Side-chain substitutions in a nanobody directed at a Paenibacillus YhcH/YjgK/YiaL protein

The target was a YhcH/YjgK/YiaL family protein from Paenibacillus. Its site combined helices, strands and loops, with acidic residues and lysines among hydrophobic side chains.

Target sequence: MIWGDLEHWEEEKHAYHPALQKAIQYLIKTDLDNAEVGTYPIQGDDMYAMVQAPVTVIRAERKSEHHAKYIDVQYLIGGGEELQVVGRQSRGNRSVENELESKDYELYDEVAGENEITLTPGMFVVYFPNDLHRPVCGRLGGIKLKKVVIKINKSLLGL

Starting nanobody: QVQLVESGGALVQPGGSLRLSCAASGFALSGYLVRWYRQAPGKEREWVATIAVNGRLIAYEDSVKGRFTISRDDARNTVYLQMNSLKPEDTAVYYCAKGGHMSGELGLPGSWGQGTQVTVSS

Modelled complex:
């Protein structure tokens, strides 16, 4: 995973793959605060944005997930802090739901060696296929967020 | 009343300069990312420039790079767009929009006002 901040993008951008740079350029130029909840194409089916207005829950109420086909770029627009609980699919974690072929996700209850990161508005996180994550968490829950998830077909990065 | 107000648009000759202002009223602009957009008659609204909360990210549309400069003065509650070497294709209504606040506060209403008209003609 990559944990970034749009504020530092100019200094750090050359460390990112061109497909990731295209996703971050979408964040830089789009009026996300006024965007309606929905799905927006960036590059056909290979790159698209999902604008979301979810409500936080405590981490115990959120399953961990990963994807097989798409990379996530998750960007926090506003609303409050977002806690994301992160892990790696390399510890033999037990799947509780596998829809990778049909829906591009797999879910876990227990994940060994999880860490918690705090996103503030303007921060983003890149999740590669083996990055486990519990998004939209909060200390007490009940905080309305606005965020965007950009889905990038991993083939655009040669993965 | 909470609003962003664009001003400074005028009629200018090609090669001229203008400075547009995006002034916040009823709230502090400090902590907000700000974007400029423009819309020519019969065209879609297009992105022009972005300045992030601390001014460390500044980005421009390719066609305005080197001619336009975005800046912020949080003490004056204003973001500026300095436009130099103006061309007829810069003729548009210019709008500013706020992004997310670094404290996480949502909920200022839609930030698109009437805009300010820039006309570049010989």

Numbering runs sequentially along each chain and follows no antibody scheme. However plausible, the structures and binding effects described here were computed, never measured.

Initially, the nanobody's CDR2 loop lay against target Glu7, CDR1 and the framework met the stretch from Leu27 to Asp31, and CDR3 reached Asp33 and Gly79. Each design carried one nanobody substitution and was compared with the working design, the best up to that point.

Phenylalanine in place of Leu57, in CDR2, sharply decreased predicted affinity. Leucine had rested against a hydrophobic patch of target Leu6, Trp9 and Ile28, whereas the variant could not be placed reliably. The rigid ring may have been too bulky.

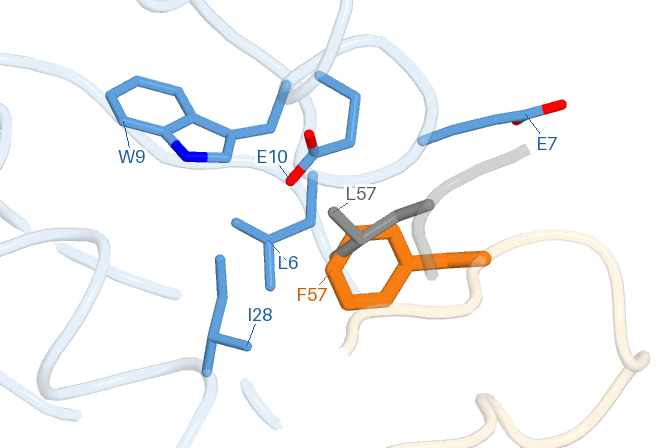
Phenylalanine (orange) in place of Leu57 (gray), with target Leu6, Trp9, Ile28 and their neighbours in blue. Each close-up shows one of several predicted models, with close polar atoms joined by dashes; the text counts only contacts that most of the models share.

Valine in place of Leu57 was also strongly disfavored by the calculation, and no dependable binding mode emerged. Although hydrophobic, valine is shorter and probably could not reach the same patch.

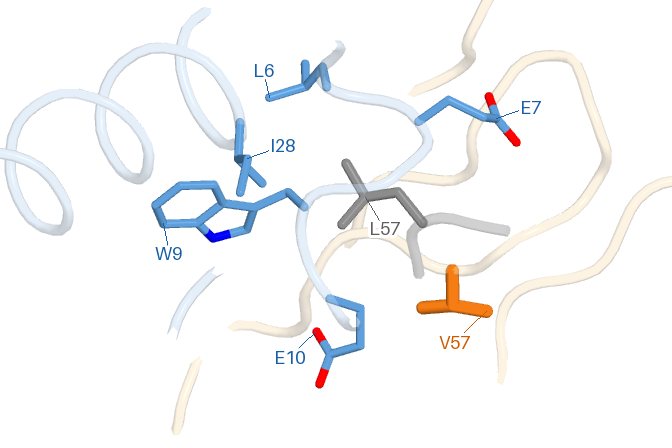
Valine in place of Leu57, overlaid on the earlier pose near target Leu6, Trp9 and Ile28.

With alanine in place of Gly104, in CDR3, the nanobody was expected to be a much weaker binder. Glycine had only grazed target Gly79 and Gly80, yet the modelled complex became uncertain. The loop may have needed a backbone shape that glycine adopts more easily.

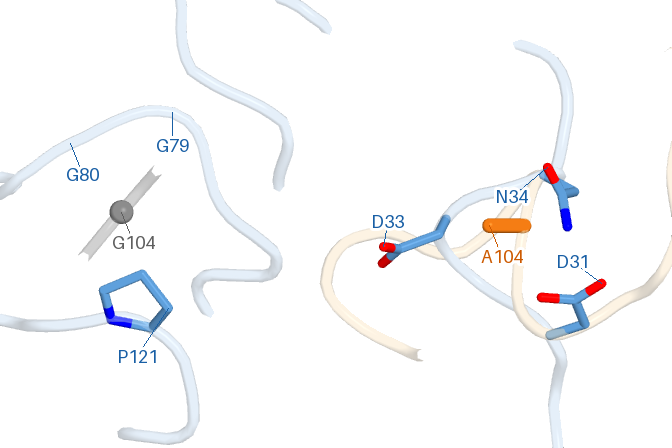
Alanine in place of Gly104, overlaid on the earlier pose with target residues including Gly79 and Gly80.

Leucine in place of Arg56, in CDR2, increased predicted affinity and entered the working design. It gave up arginine's contacts with target His8 and salt bridge to Glu11, but kept the packing and backbone hydrogen bond to Glu7. Neighbouring Leu57 gained a main-chain hydrogen bond with target Glu7 and contact with Glu10, suggesting that a better-seated loop outweighed the lost charge pair.

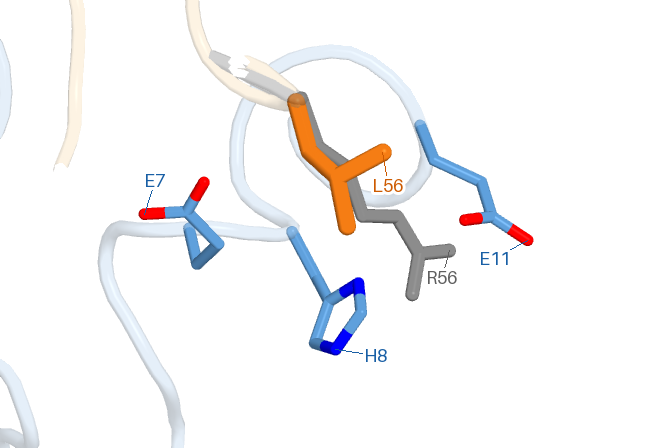
Leucine in place of Arg56, with target Glu7, His8 and Glu11.

Phenylalanine in place of Ala52, also in CDR2, was expected to reduce affinity greatly. Alanine had lain just within reach of target Glu7, and the variant had no convincing placement, perhaps because the ring crowded the loop.

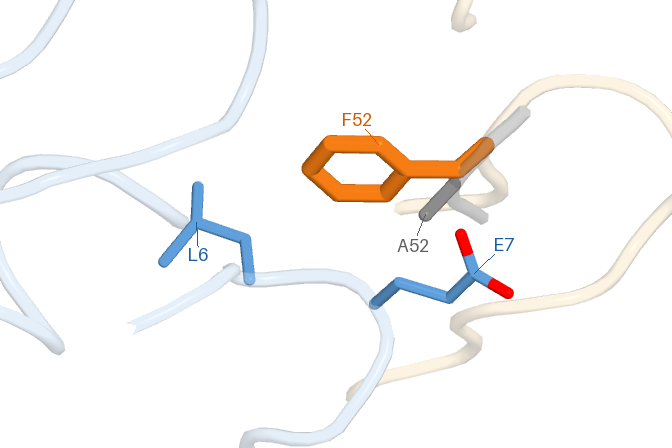
Phenylalanine in place of Ala52, with target Leu6 and Glu7.

Glycine in place of Asn54 caused a large decrease in predicted affinity. Asparagine had leaned on target Glu7 and hydrogen-bonded to it through the backbone. Glycine left the pose unresolved, possibly because it removed that packing and loosened CDR2.

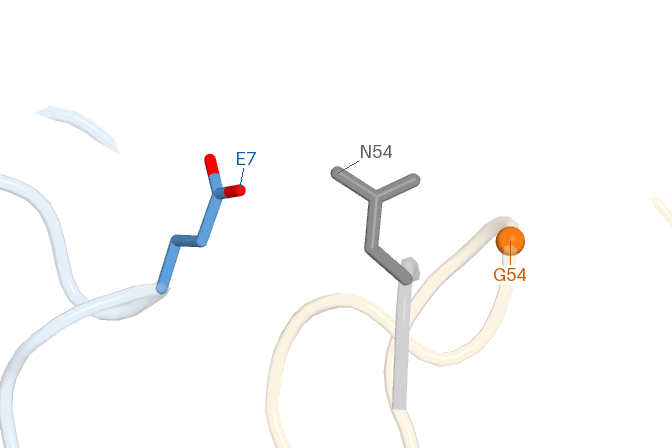
Glycine in place of Asn54, with target Glu7.

Glutamate in place of Gly104 was heavily disfavored by the calculation. The main-chain hydrogen bond that glycine by then made with target Gly79 disappeared, and glutamate found no lasting partner. The nanobody shifted, losing hydrogen bonds from Gly55 and Leu57 to target Glu7 and the contact of Leu106 with target Gly78. Again, a side chain seemed hard to accommodate here.

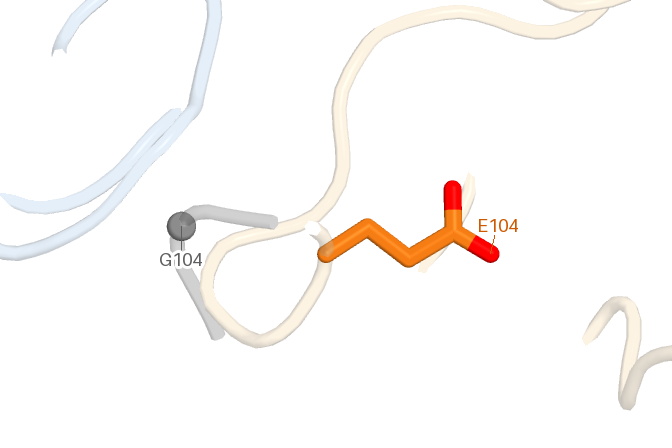
Glutamate in place of Gly104, with the earlier nanobody overlaid on the new pose.

Glycine in place of Ala52 was expected to enhance affinity greatly and was carried forward. The position still only brushed target Glu7, but nanobody Val53 now packed against that residue, and Arg35 against target Ile28 and Lys29. Some contacts of nanobody Asn54, Gly55 and Leu57 were lost. Removing the methyl group may have let the interface settle, consistent with the result for bulky phenylalanine.

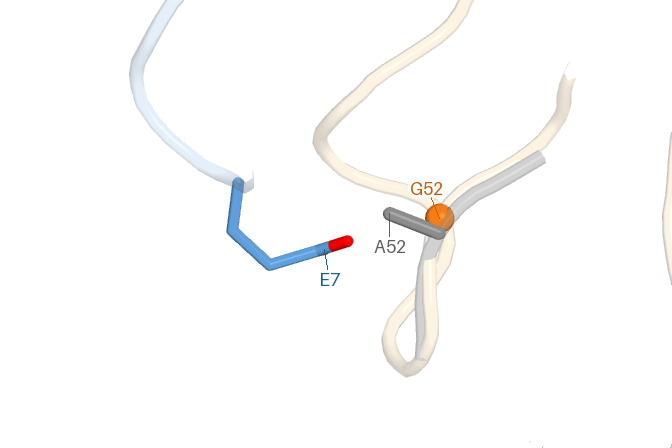
Glycine in place of Ala52, with target Glu7.

Arginine in place of Gly99, in CDR3, decreased predicted affinity steeply. Glycine had made marginal contact with target Asp33, but despite that nearby negative charge, arginine yielded no reliable complex. Space or loop geometry probably mattered more than charge.

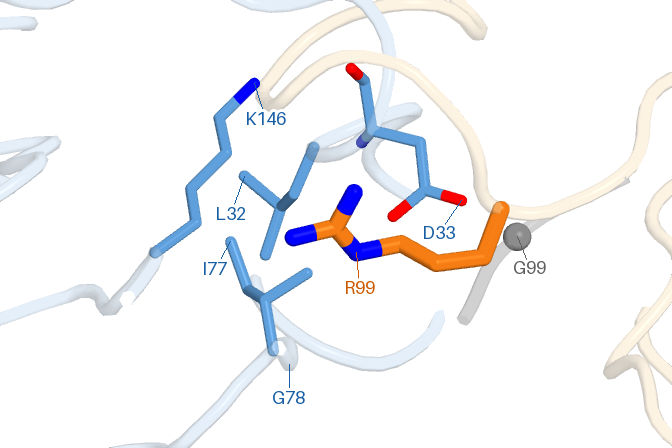
Arginine in place of Gly99, overlaid on the earlier pose near target Leu32, Asp33 and Ile77.

Restoring arginine in place of Leu56 gave a design expected to be a weaker binder. Arginine kept the contacts with target Glu7 and added packing against His8, without recovering its salt bridge. Confining a long, charged side chain may have cost more than it returned, and leucine stayed.

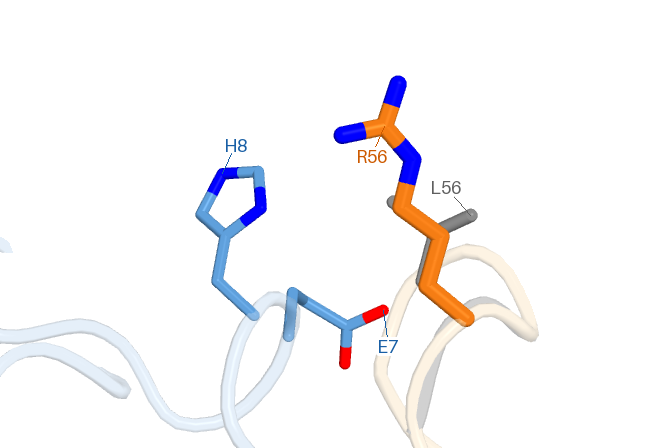
Arginine in place of Leu56, with target Glu7 and His8.

Histidine in place of Leu57 was expected to reduce affinity severely. Leucine had contacted target Leu6, Glu7 and Ile28, whereas histidine, in a different pose, touched Ile58 and hydrogen-bonded to Glu61. Its polar ring apparently suited the original hydrophobic patch poorly.

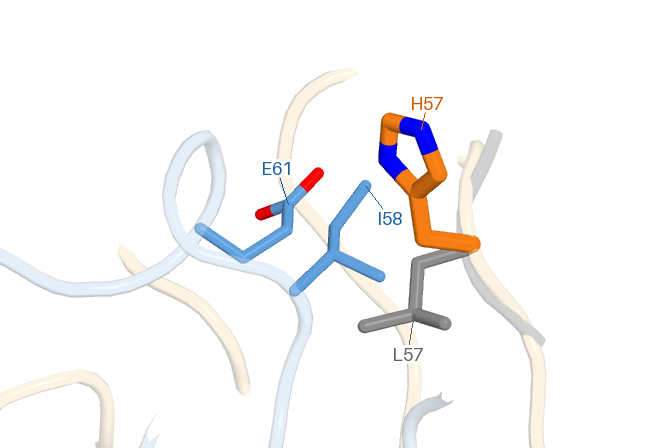
Histidine in place of Leu57, with the earlier nanobody overlaid on the new pose near target Ile58 and Glu61.

Leucine in place of Gly100, in CDR3, was favored by the calculation and joined the working design. It preserved the backbone hydrogen bond to target Asp33 while adding packing against Asp33, Tyr75, Ile77 and Pro121. Nanobody Arg35 also gained a salt bridge to target Asp33 and lost its packing against Thr30. Covering a largely nonpolar surface beyond glycine's reach plausibly contributed to the gain.

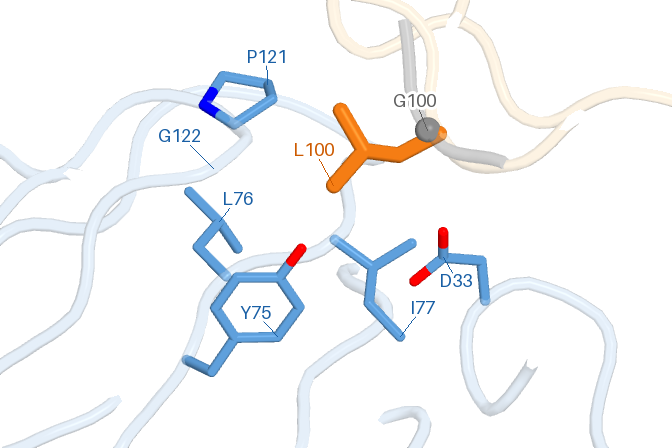
Leucine in place of Gly100, with target Asp33, Tyr75, Ile77 and Pro121.

With phenylalanine in place of Lys98, in CDR3, predicted affinity decreased sharply. A backbone hydrogen bond to target Asn34 gave way to glancing contacts with Asp31 and Asp33. Although nanobody Gly55 regained its bond to target Glu7, Val53 lost its packing there, as did Leu100 against target Tyr75. An aromatic ring may have fitted this acidic neighbourhood less well than flexible, positive lysine.

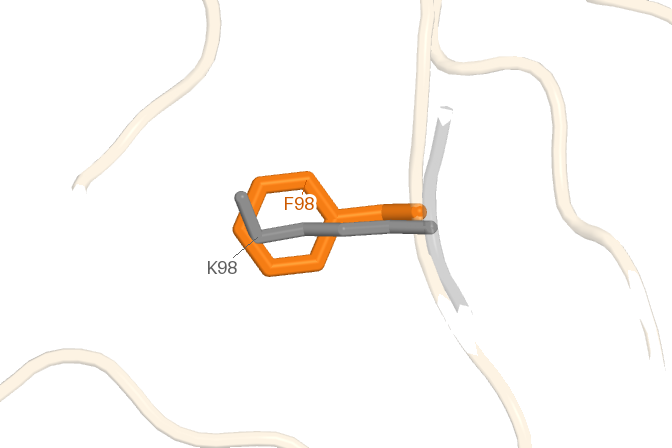
Phenylalanine in place of Lys98.

Tyrosine in place of Gly99 produced what was expected to be a far weaker binder. Glycine had skimmed target Asp31, Asp33 and Asn34, while the variant had no trustworthy pose. As with arginine, there appeared to be little room for bulk.

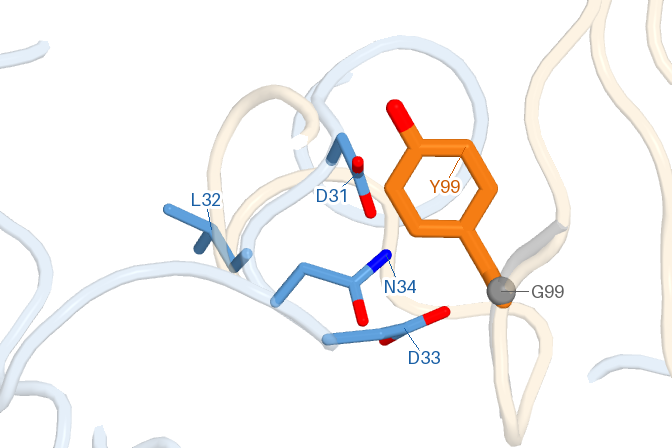
Tyrosine in place of Gly99, overlaid on the earlier pose near target Asp31, Asp33 and Asn34.

Isoleucine in place of Leu100 left predicted affinity about the same, so leucine was retained. Isoleucine kept the interactions with target Asp33 and Ile77 but not Tyr75 or Pro121, suggesting that the latter contacts were dispensable.

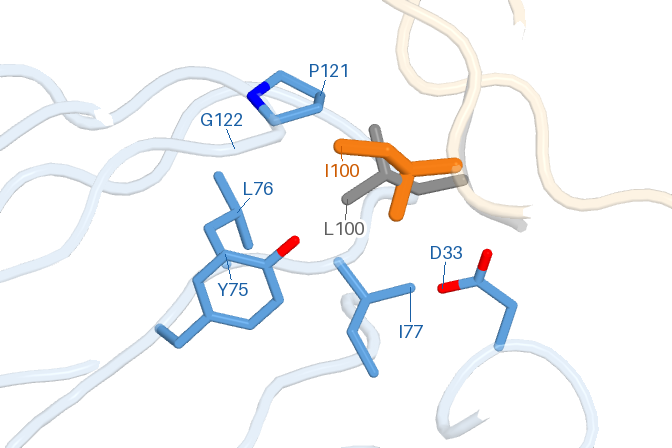
Isoleucine in place of Leu100, with target Asp33, Tyr75, Ile77 and Pro121.

Glycine in place of Leu108, in CDR3, was neither favored nor disfavored by the calculation and was not adopted. Neither residue engaged the target consistently, which probably explained the indifference.

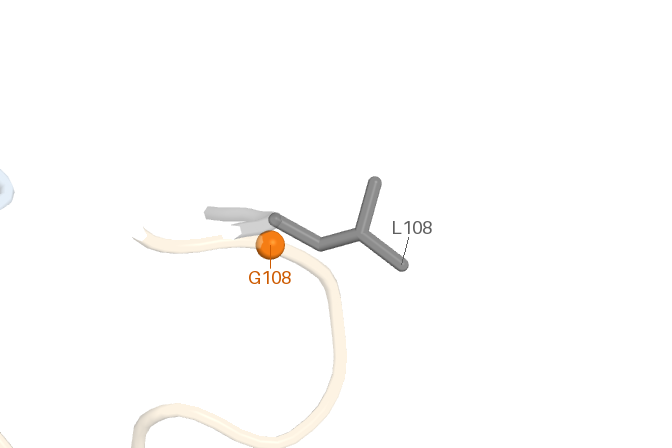
Glycine in place of Leu108.

Tyrosine in place of Lys98 was expected to reduce affinity greatly. The backbone hydrogen bond to target Asn34 was lost, leaving only a faint contact with Asp31. A hydroxyl group did not appear to make an aromatic ring acceptable here.

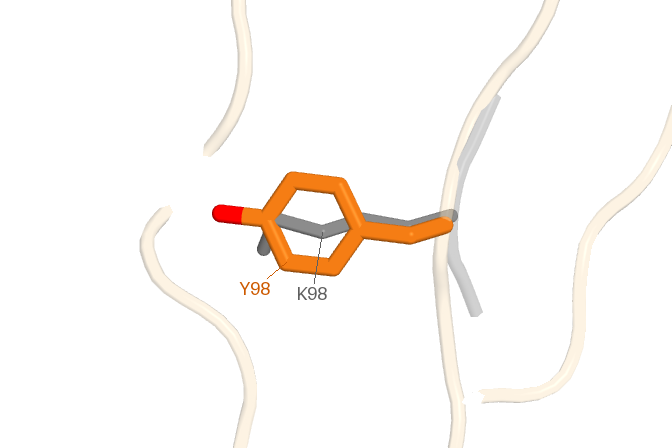
Tyrosine in place of Lys98.

The best design overall combined glycine in place of Ala52 with leucines in place of Arg56 and Gly100. Its interface was modelled with confidence, and it was expected to be a much stronger binder than the starting nanobody.

Final sequence: QVQLVESGGALVQPGGSLRLSCAASGFALSGYLVRWYRQAPGKEREWVATIGVNGLLIAYEDSVKGRFTISRDDARNTVYLQMNSLKPEDTAVYYCAKGLHMSGELGLPGSWGQGTQVTVSS

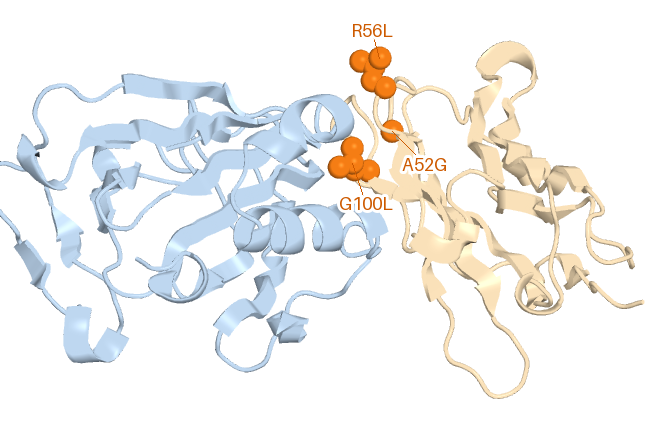
The final complex, with the target in pale blue, the nanobody in pale orange and the substituted side chains as orange spheres.

Taken together, the predictions favored a binder that engaged target Glu7 through its CDR2 backbone and Asp33, Asn34 and Gly79 through its CDR3 backbone. Nanobody Arg35, Tyr37 and Thr50 hydrogen-bonded to the target main chain from Leu27 to Asp31, and Arg35 paired with target Asp31 and Asp33, although these nanobody positions were never varied.

Among the nanobody side chains tested, the calculations preferred leucine at 57 for the patch around target Leu6 and Ile28, leucine over arginine at 56, and leucine or isoleucine at 100 to reach target Ile77. They also favored keeping Asn54 and Lys98, with glycine at 52, 99 and 104. They argued against adding bulk at those glycines, placing aromatic rings at 98, or putting a shorter or ring-bearing residue at 57.